The site on this target posed a mixed chemical problem. Aromatic rings lay among threonine hydroxyls, exposed backbone and charged side chains, so a binder had to cover greasy surface without stranding the polar groups beside it. The target was a luciferase-like domain-containing protein from Mycobacteriaceae, possibly just one domain of it, and the binder was a nanobody.

Target sequence: MSPELLRLSEQHITGSGETVLGPFAPAGGGQSYIDVARDLGASYFDIGDAWNAATPTQQLAANQHVLDIAISNRDTIRLSVPYYEIRPDTFTGAELRYIQEHGYRRIDDTTFVPQN

Starting nanobody: EVQLQASGGGFVQPGGSLRLSCAASGYTFNIYAIGWFRQAPGKEREFVSAINVVGDGTTYYADSVKGRFTISRDNSKNTVYLQMNSLRAEDTATYYCAPNDKPLFAFLASIIAYWGQGTQVTVSS

Every structure and every effect on binding here came from a computer model's assessment of the interface, and none was measured. Residues are numbered sequentially along each chain, with no antibody numbering scheme.

At the start, the nanobody's CDR3 loop made most of the contacts, reaching from target Phe24 across Phe91 to Arg97, while CDR1 lay alongside. This was the first running best, and swaps were always made in the nanobody.

The first design put glycine in place of Asn30, histidine in place of Asp101, methionine in place of Ile112 and arginine in place of Tyr114. Asn30 had hydrogen-bonded to the target's Ala27 and Glu85, and Asp101 to its Phe24, Thr90 and Thr92; the other two lay by its Asp89. Predicted binding dropped sharply. The model could not place the variant reliably, perhaps because two hydrogen-bonding side chains went at once.

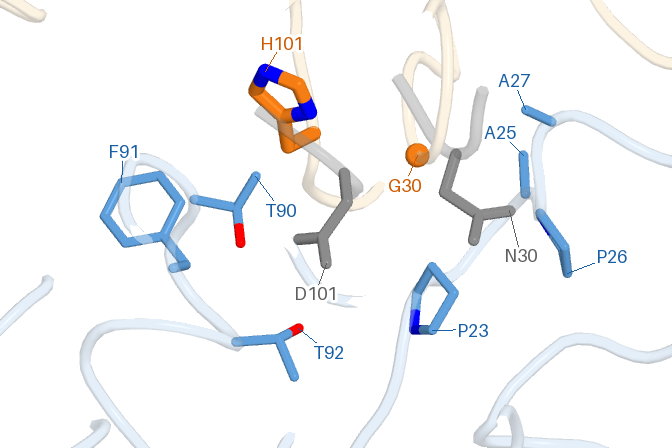
Histidine in place of Asp101 and glycine in place of Asn30, near target Pro23, Ala27, Thr90 and Thr92, with old side chains gray, new ones orange and target residues blue. Each close-up shows one of several predicted models, with close polar atoms joined by dashes; the text goes by what most predictions agree on, which may be fewer bonds.

Next came glycine in place of Phe29, histidine in place of Lys102, leucine in place of Phe107 and proline in place of Ala113. Lys102 had lain against the target's Tyr33 and Phe91 and formed a salt bridge with its Glu95; the others made little contact. Against the running best, this variant was predicted to bind tighter, and all four swaps were carried forward. His102 gave up the salt bridge but kept hydrogen bonds to target Gly22 and Thr92, and added packing against Pro23 and Phe24. Leu107 reached target Gln59 and Phe91, and Pro113 met target Arg97. Fuller packing probably helped, though no single swap could be credited.

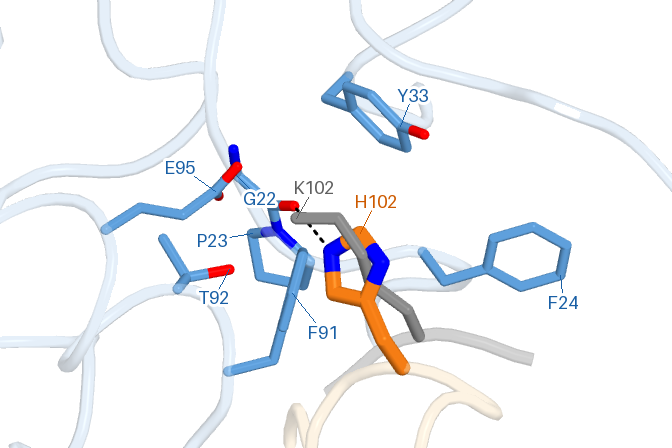
Histidine in place of Lys102, among target Gly22, Phe24, Tyr33, Phe91, Thr92 and Glu95.

The following design had serine in place of Tyr27, glutamate in place of Tyr32, methionine in place of Ala106 and leucine in place of Tyr114. Tyr32 had covered target Phe24 and Ala25, and Ala106 target Pro56; the other two were now marginal. These swaps greatly lowered modelled affinity. Glu32 and Met106 only grazed the target, and a charge beside nonpolar surface or a long chain in alanine's space may have fitted poorly.

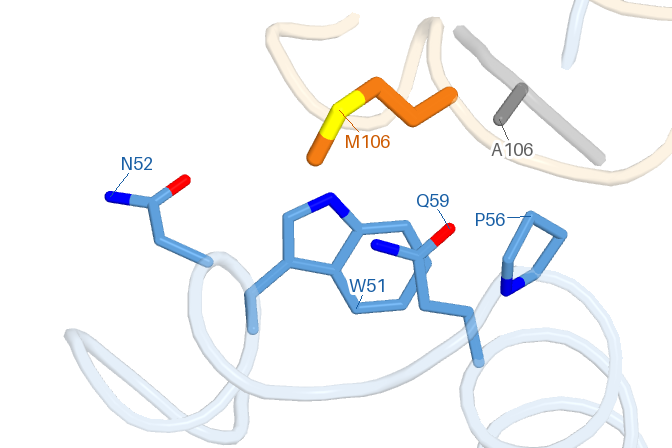
Methionine in place of Ala106, near target Trp51, Asn52, Pro56 and Gln59.

Within CDR3, leucine went in place of Asp101, valine in place of Leu104, tyrosine in place of Ser110 and valine in place of Ile111. Asp101 had held its hydrogen-bond network, Leu104 had touched target Trp51, and Ile111 target Leu60 and Ala94, with Ser110 skimming that same leucine. The nanobody ended up a much weaker predicted binder, with no dependable pose. Leucine resembles aspartate in shape but has no side-chain hydrogen bonding, which made it one suspect.

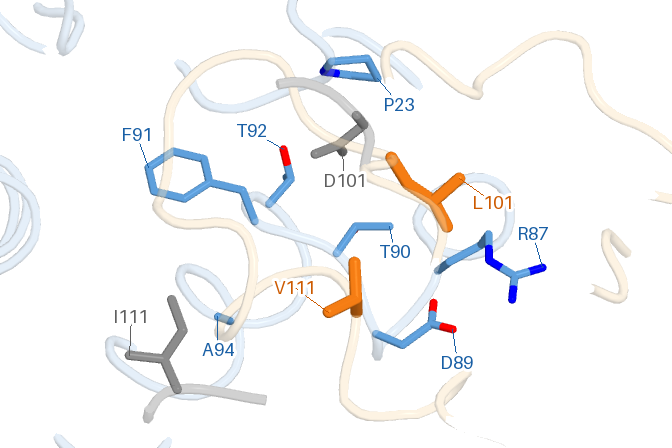
Leucine in place of Asp101 and valine in place of Ile111, laid onto the earlier pose near target Thr90, Thr92 and Ala94.

Another design tried glutamine in place of Tyr27, isoleucine in place of Pro103, tryptophan in place of Leu104 and tyrosine in place of Leu108. Tyr27 had no steady partner, while the other three had rested on the target's Phe24, Trp51 and Phe91, respectively. Binding fell steeply, according to the model, and the pose became uncertain. Two bulky rings may have crowded an already aromatic surface.

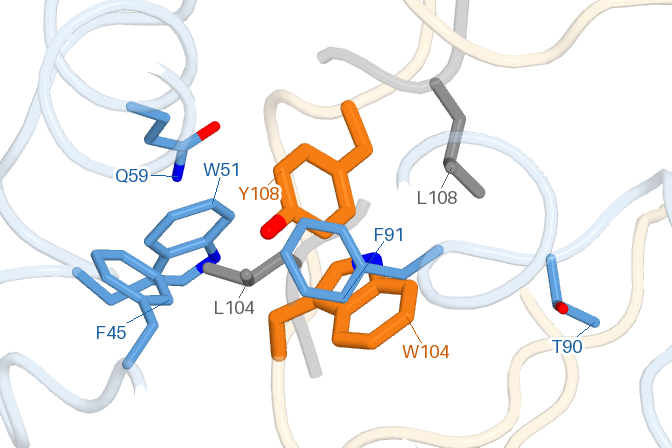
Tryptophan in place of Leu104 and tyrosine in place of Leu108, near target Phe45, Trp51 and Phe91.

Then came arginine in place of Tyr27, serine in place of Asn30, leucine in place of Pro99 and lysine in place of Pro103. Asn30 had packed against the target's Pro23 and Pro26, Pro99 against its Arg87 and Asp89, and Pro103 against its Phe24. The variant was computed to bind far more weakly than the running best. Ser30 made only glancing contact, Leu99 lost target Asp89, and Lys103 lacked proline's backbone hydrogen bond to target Trp51. Removing two prolines may also have loosened CDR3.

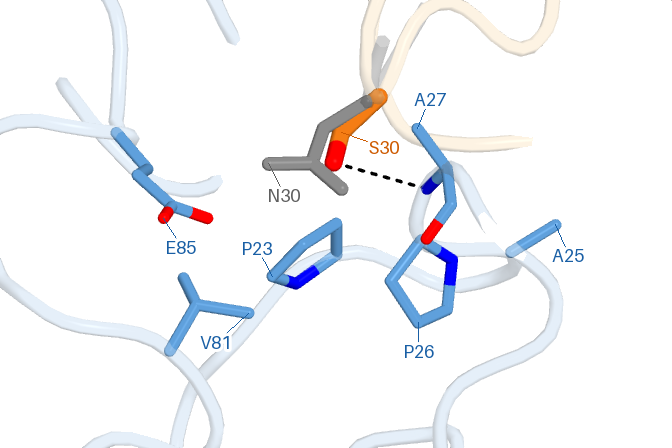
Serine in place of Asn30, near target Pro23, Pro26, Ala27 and Glu85.

Glycine in place of His102 was tested alone, removing the ring that sat among target Pro23, Phe24, Tyr33 and Phe91. It cut predicted affinity severely and left no trustworthy pose. Glycine presumably emptied that pocket and made the loop floppier.

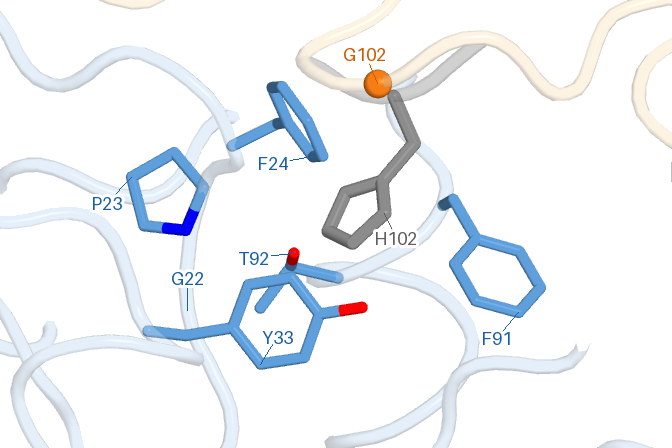
Glycine in place of His102, among target Pro23, Phe24, Tyr33 and Phe91.

The next design combined tyrosine in place of Ile31, threonine in place of Asn100, tryptophan in place of His102 and arginine in place of Ile112. Besides the histidine's pocket, the old residues had touched target Arg87, the Phe91 backbone, and Asp89 and Thr90, respectively. The result was a far weaker binder in the model, which could not settle on a placement. Tryptophan may have been too wide for the pocket, but the other swaps could also have contributed.

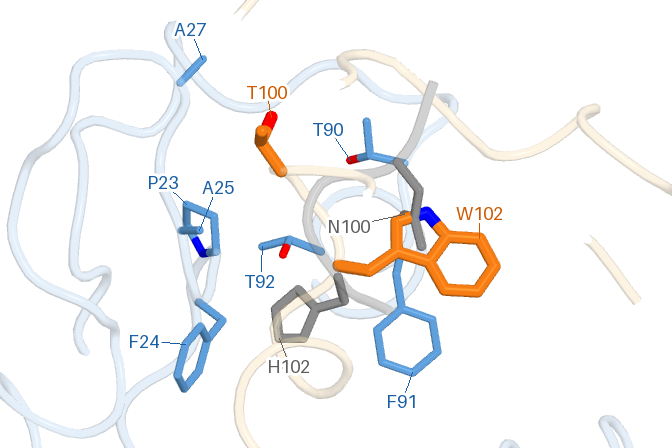
Tryptophan in place of His102 and threonine in place of Asn100, near target Pro23, Phe24, Thr90 and Phe91.

Arginine in place of His102 came with proline in place of Leu104, phenylalanine in place of Leu107 and isoleucine in place of Leu108. The first leucine had touched target Trp51, and the other two target Phe91. Computed binding declined, and the pose shifted. Arg102 formed a salt bridge with target Glu95 but lost Pro23, Phe24 and the hydrogen bond to Thr92. Phe107 found no steady partner, and Ile108 moved toward target Leu60. The charge pair apparently could not make up for the disturbed packing.

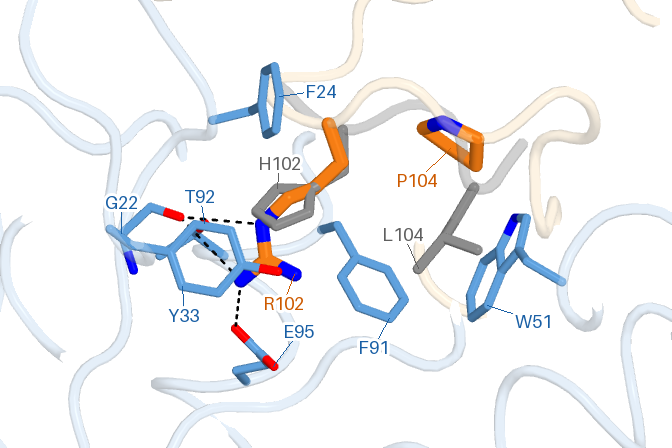
Arginine in place of His102 and proline in place of Leu104, near target Tyr33, Trp51, Phe91 and Glu95.

One design carried only tryptophan in place of Asp101, which had hydrogen-bonded to target Thr90, Thr92 and the Phe91 backbone. The predicted interaction was much weaker than that of the running best, and no convincing complex emerged. A large indole probably could neither fit there nor accept those bonds.

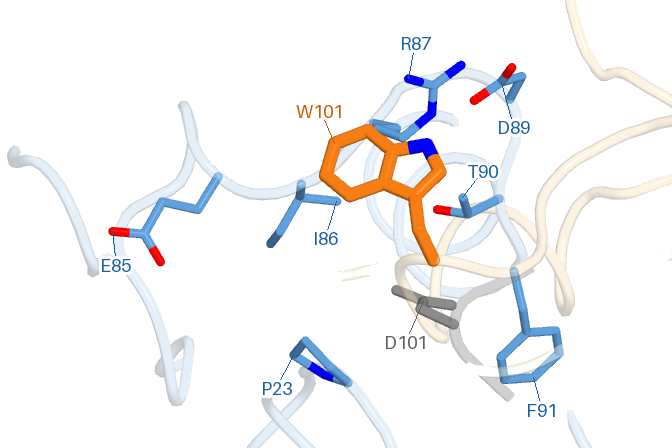
Tryptophan in place of Asp101, laid onto the earlier pose near target Pro23, Asp89, Thr90 and Phe91.

Threonine in place of Asp101 put a small polar side chain into the same network. This lowered modelled affinity drastically, again without a reliable pose. Polarity alone seemed insufficient, since one hydroxyl cannot accept as many hydrogen bonds as the two oxygens of a carboxylate.

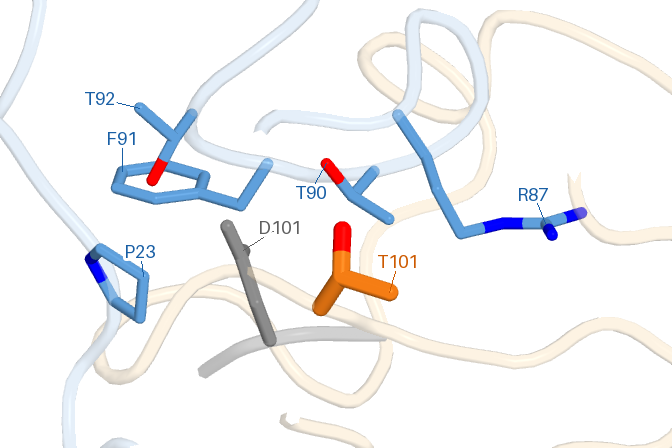
Threonine in place of Asp101, laid onto the earlier pose near target Thr90, Phe91 and Thr92.

A further design used arginine in place of Tyr32, threonine in place of Asn100, isoleucine in place of Leu104 and phenylalanine in place of Tyr114. In that order, the originals had met target Phe24 and Ala25, the Phe91 backbone, Trp51 and, faintly, Asp89. The nanobody came out a much weaker predicted binder whose position was unresolved. A charge at 32 or the loss of Asn100's hydrogen bond could have been responsible.

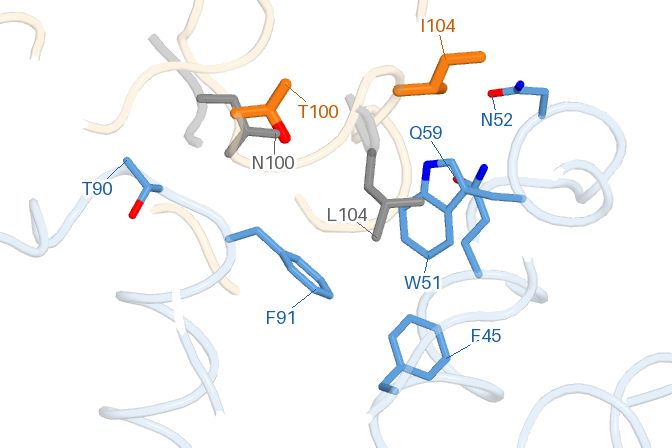
Isoleucine in place of Leu104 and threonine in place of Asn100, near target Trp51, Thr90 and Phe91.

Next were valine in place of Tyr32, alanine in place of Leu104, valine in place of Ile112 and glutamate in place of Tyr114. These positions had contacted target Phe24, Ala25, Trp51, Asp89 and Thr90. Binding held about steady, per the model, and the swaps were not kept. Val32 lost steady contact, Ala104 still reached target Trp51, and Val112 and Glu114 stayed by target Asp89. The original side chains therefore seemed dispensable, at least in this combination.

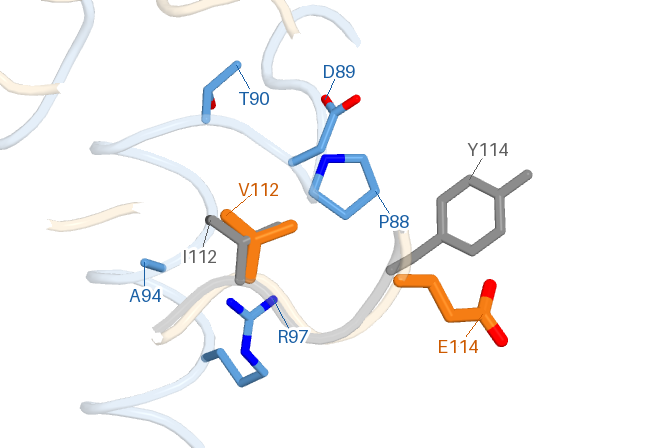
Valine in place of Ile112 and glutamate in place of Tyr114, near target Pro88, Asp89 and Thr90.

Isoleucine in place of Tyr32 was combined with lysine in place of Pro99, lysine in place of Asp101 and phenylalanine in place of Leu107. The old residues had spanned target Phe24, Arg87 and Gln59, as well as the stretch from Asp89 to Thr92. Relative to the running best, expected binding was far weaker, with no credible pose. Lysine at 101 offered a hydrogen-bond donor where an acceptor had been, which was probably damaging enough.

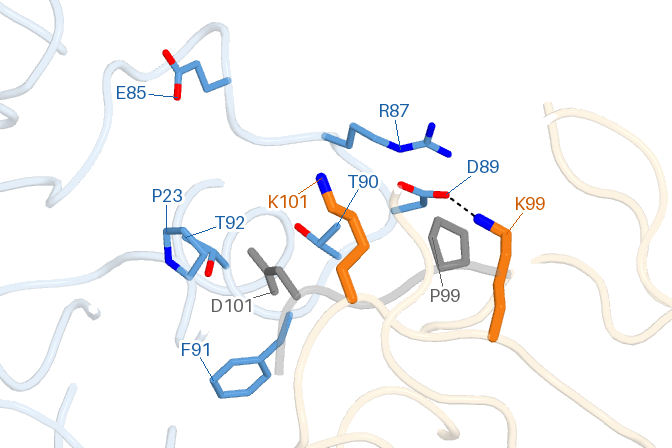
Lysines in place of Asp101 and Pro99, near target Arg87, Asp89, Thr90 and Thr92.

Isoleucine in place of Leu108, on its own, moved the branch point of a side chain that had leaned on target Phe91. It reduced predicted affinity. Ile108 still touched that ring, so the contacts did not explain the loss; branching nearer the backbone may have strained the loop.

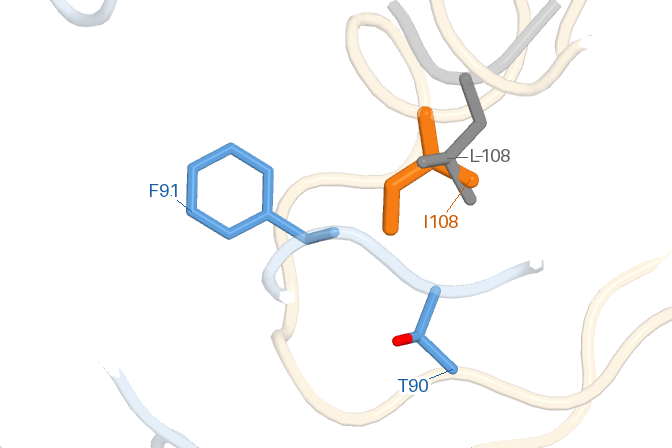
Isoleucine in place of Leu108, beside target Thr90 and Phe91.

In CDR1, glutamine went in place of Ile31, which had packed against target Arg87. The nanobody ended up a weaker binder in the model. Gln31 made no lasting contact, and Pro103 lost its backbone hydrogen bond to target Trp51. A compact hydrocarbon probably suited arginine's greasy stem better than a flexible amide did.

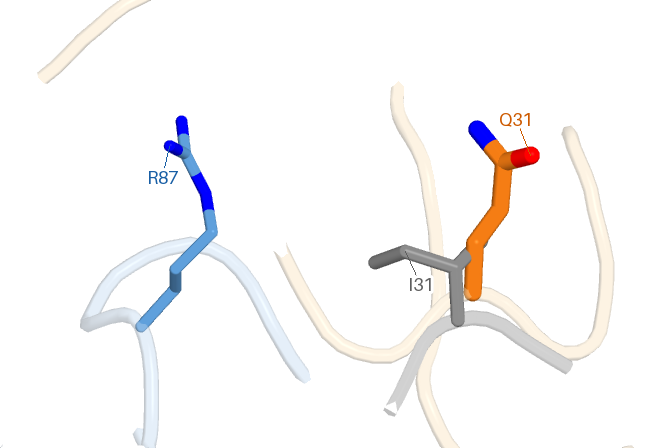
Glutamine in place of Ile31, beside target Arg87.

Proline was also tried in place of Ala109, a CDR3 residue with no steady target contact. Predicted binding rose, and the swap was kept. Pro109 made no steady contact either, but Leu107 gained target Leu60 and Tyr114 regained target Pro88. Meanwhile Ile111 lost target Leu60, and Pro103 lost its bond to target Trp51. Proline may have stiffened the loop in a favorable shape.

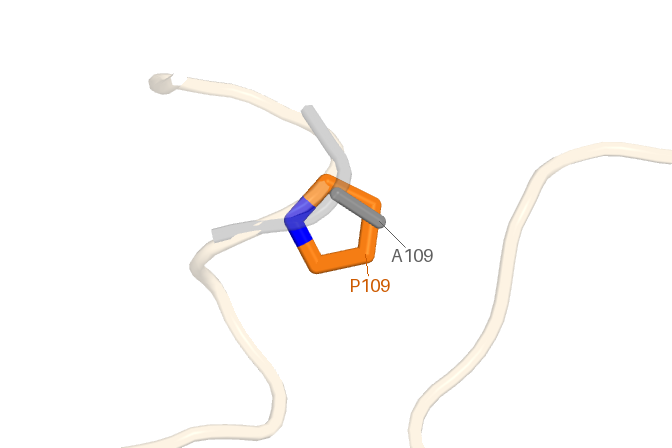
Proline in place of Ala109, with no target residue close enough to be drawn.

That design was the best overall, carrying Gly29, His102, Leu107, Pro109 and Pro113. It was predicted to bind far better than the starting nanobody, with a confidently modelled interface.

Final nanobody: EVQLQASGGGFVQPGGSLRLSCAASGYTGNIYAIGWFRQAPGKEREFVSAINVVGDGTTYYADSVKGRFTISRDNSKNTVYLQMNSLRAEDTATYYCAPNDHPLFALLPSIIPYWGQGTQVTVSS

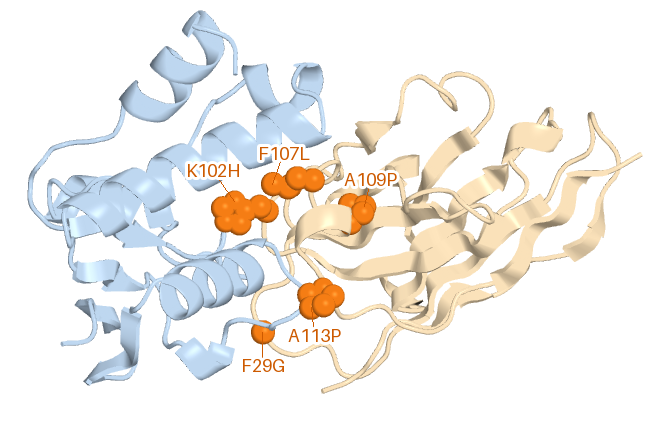
The whole final complex, with the target pale blue, the nanobody pale orange and side chains that differ from the start shown as orange spheres.

For this target, the predictions favored a CDR3 anchored by two neighbors. One was aspartate at 101, accepting hydrogen bonds from target Thr90, Phe91 and Thr92. The other was histidine at 102, filling the pocket of target Phe24, Tyr33 and Phe91 while still hydrogen-bonding, although lysine had also supported a pose. Around them, the favored nanobody had leucines at 107 and 108 against target Phe91, isoleucine at 31 against target Arg87, and proline at 109, probably for loop shape. Positions 32, 104, 112 and 114 appeared more forgiving.

The predictions argued against replacing Asp101, or putting glycine at 102, isoleucine at 108 or glutamine at 31. With less certainty, because the swaps came in groups, they also disfavored bulky rings at 102, 104 and 108, a charge at 32, and the loss of Asn100 or the prolines at 99 and 103.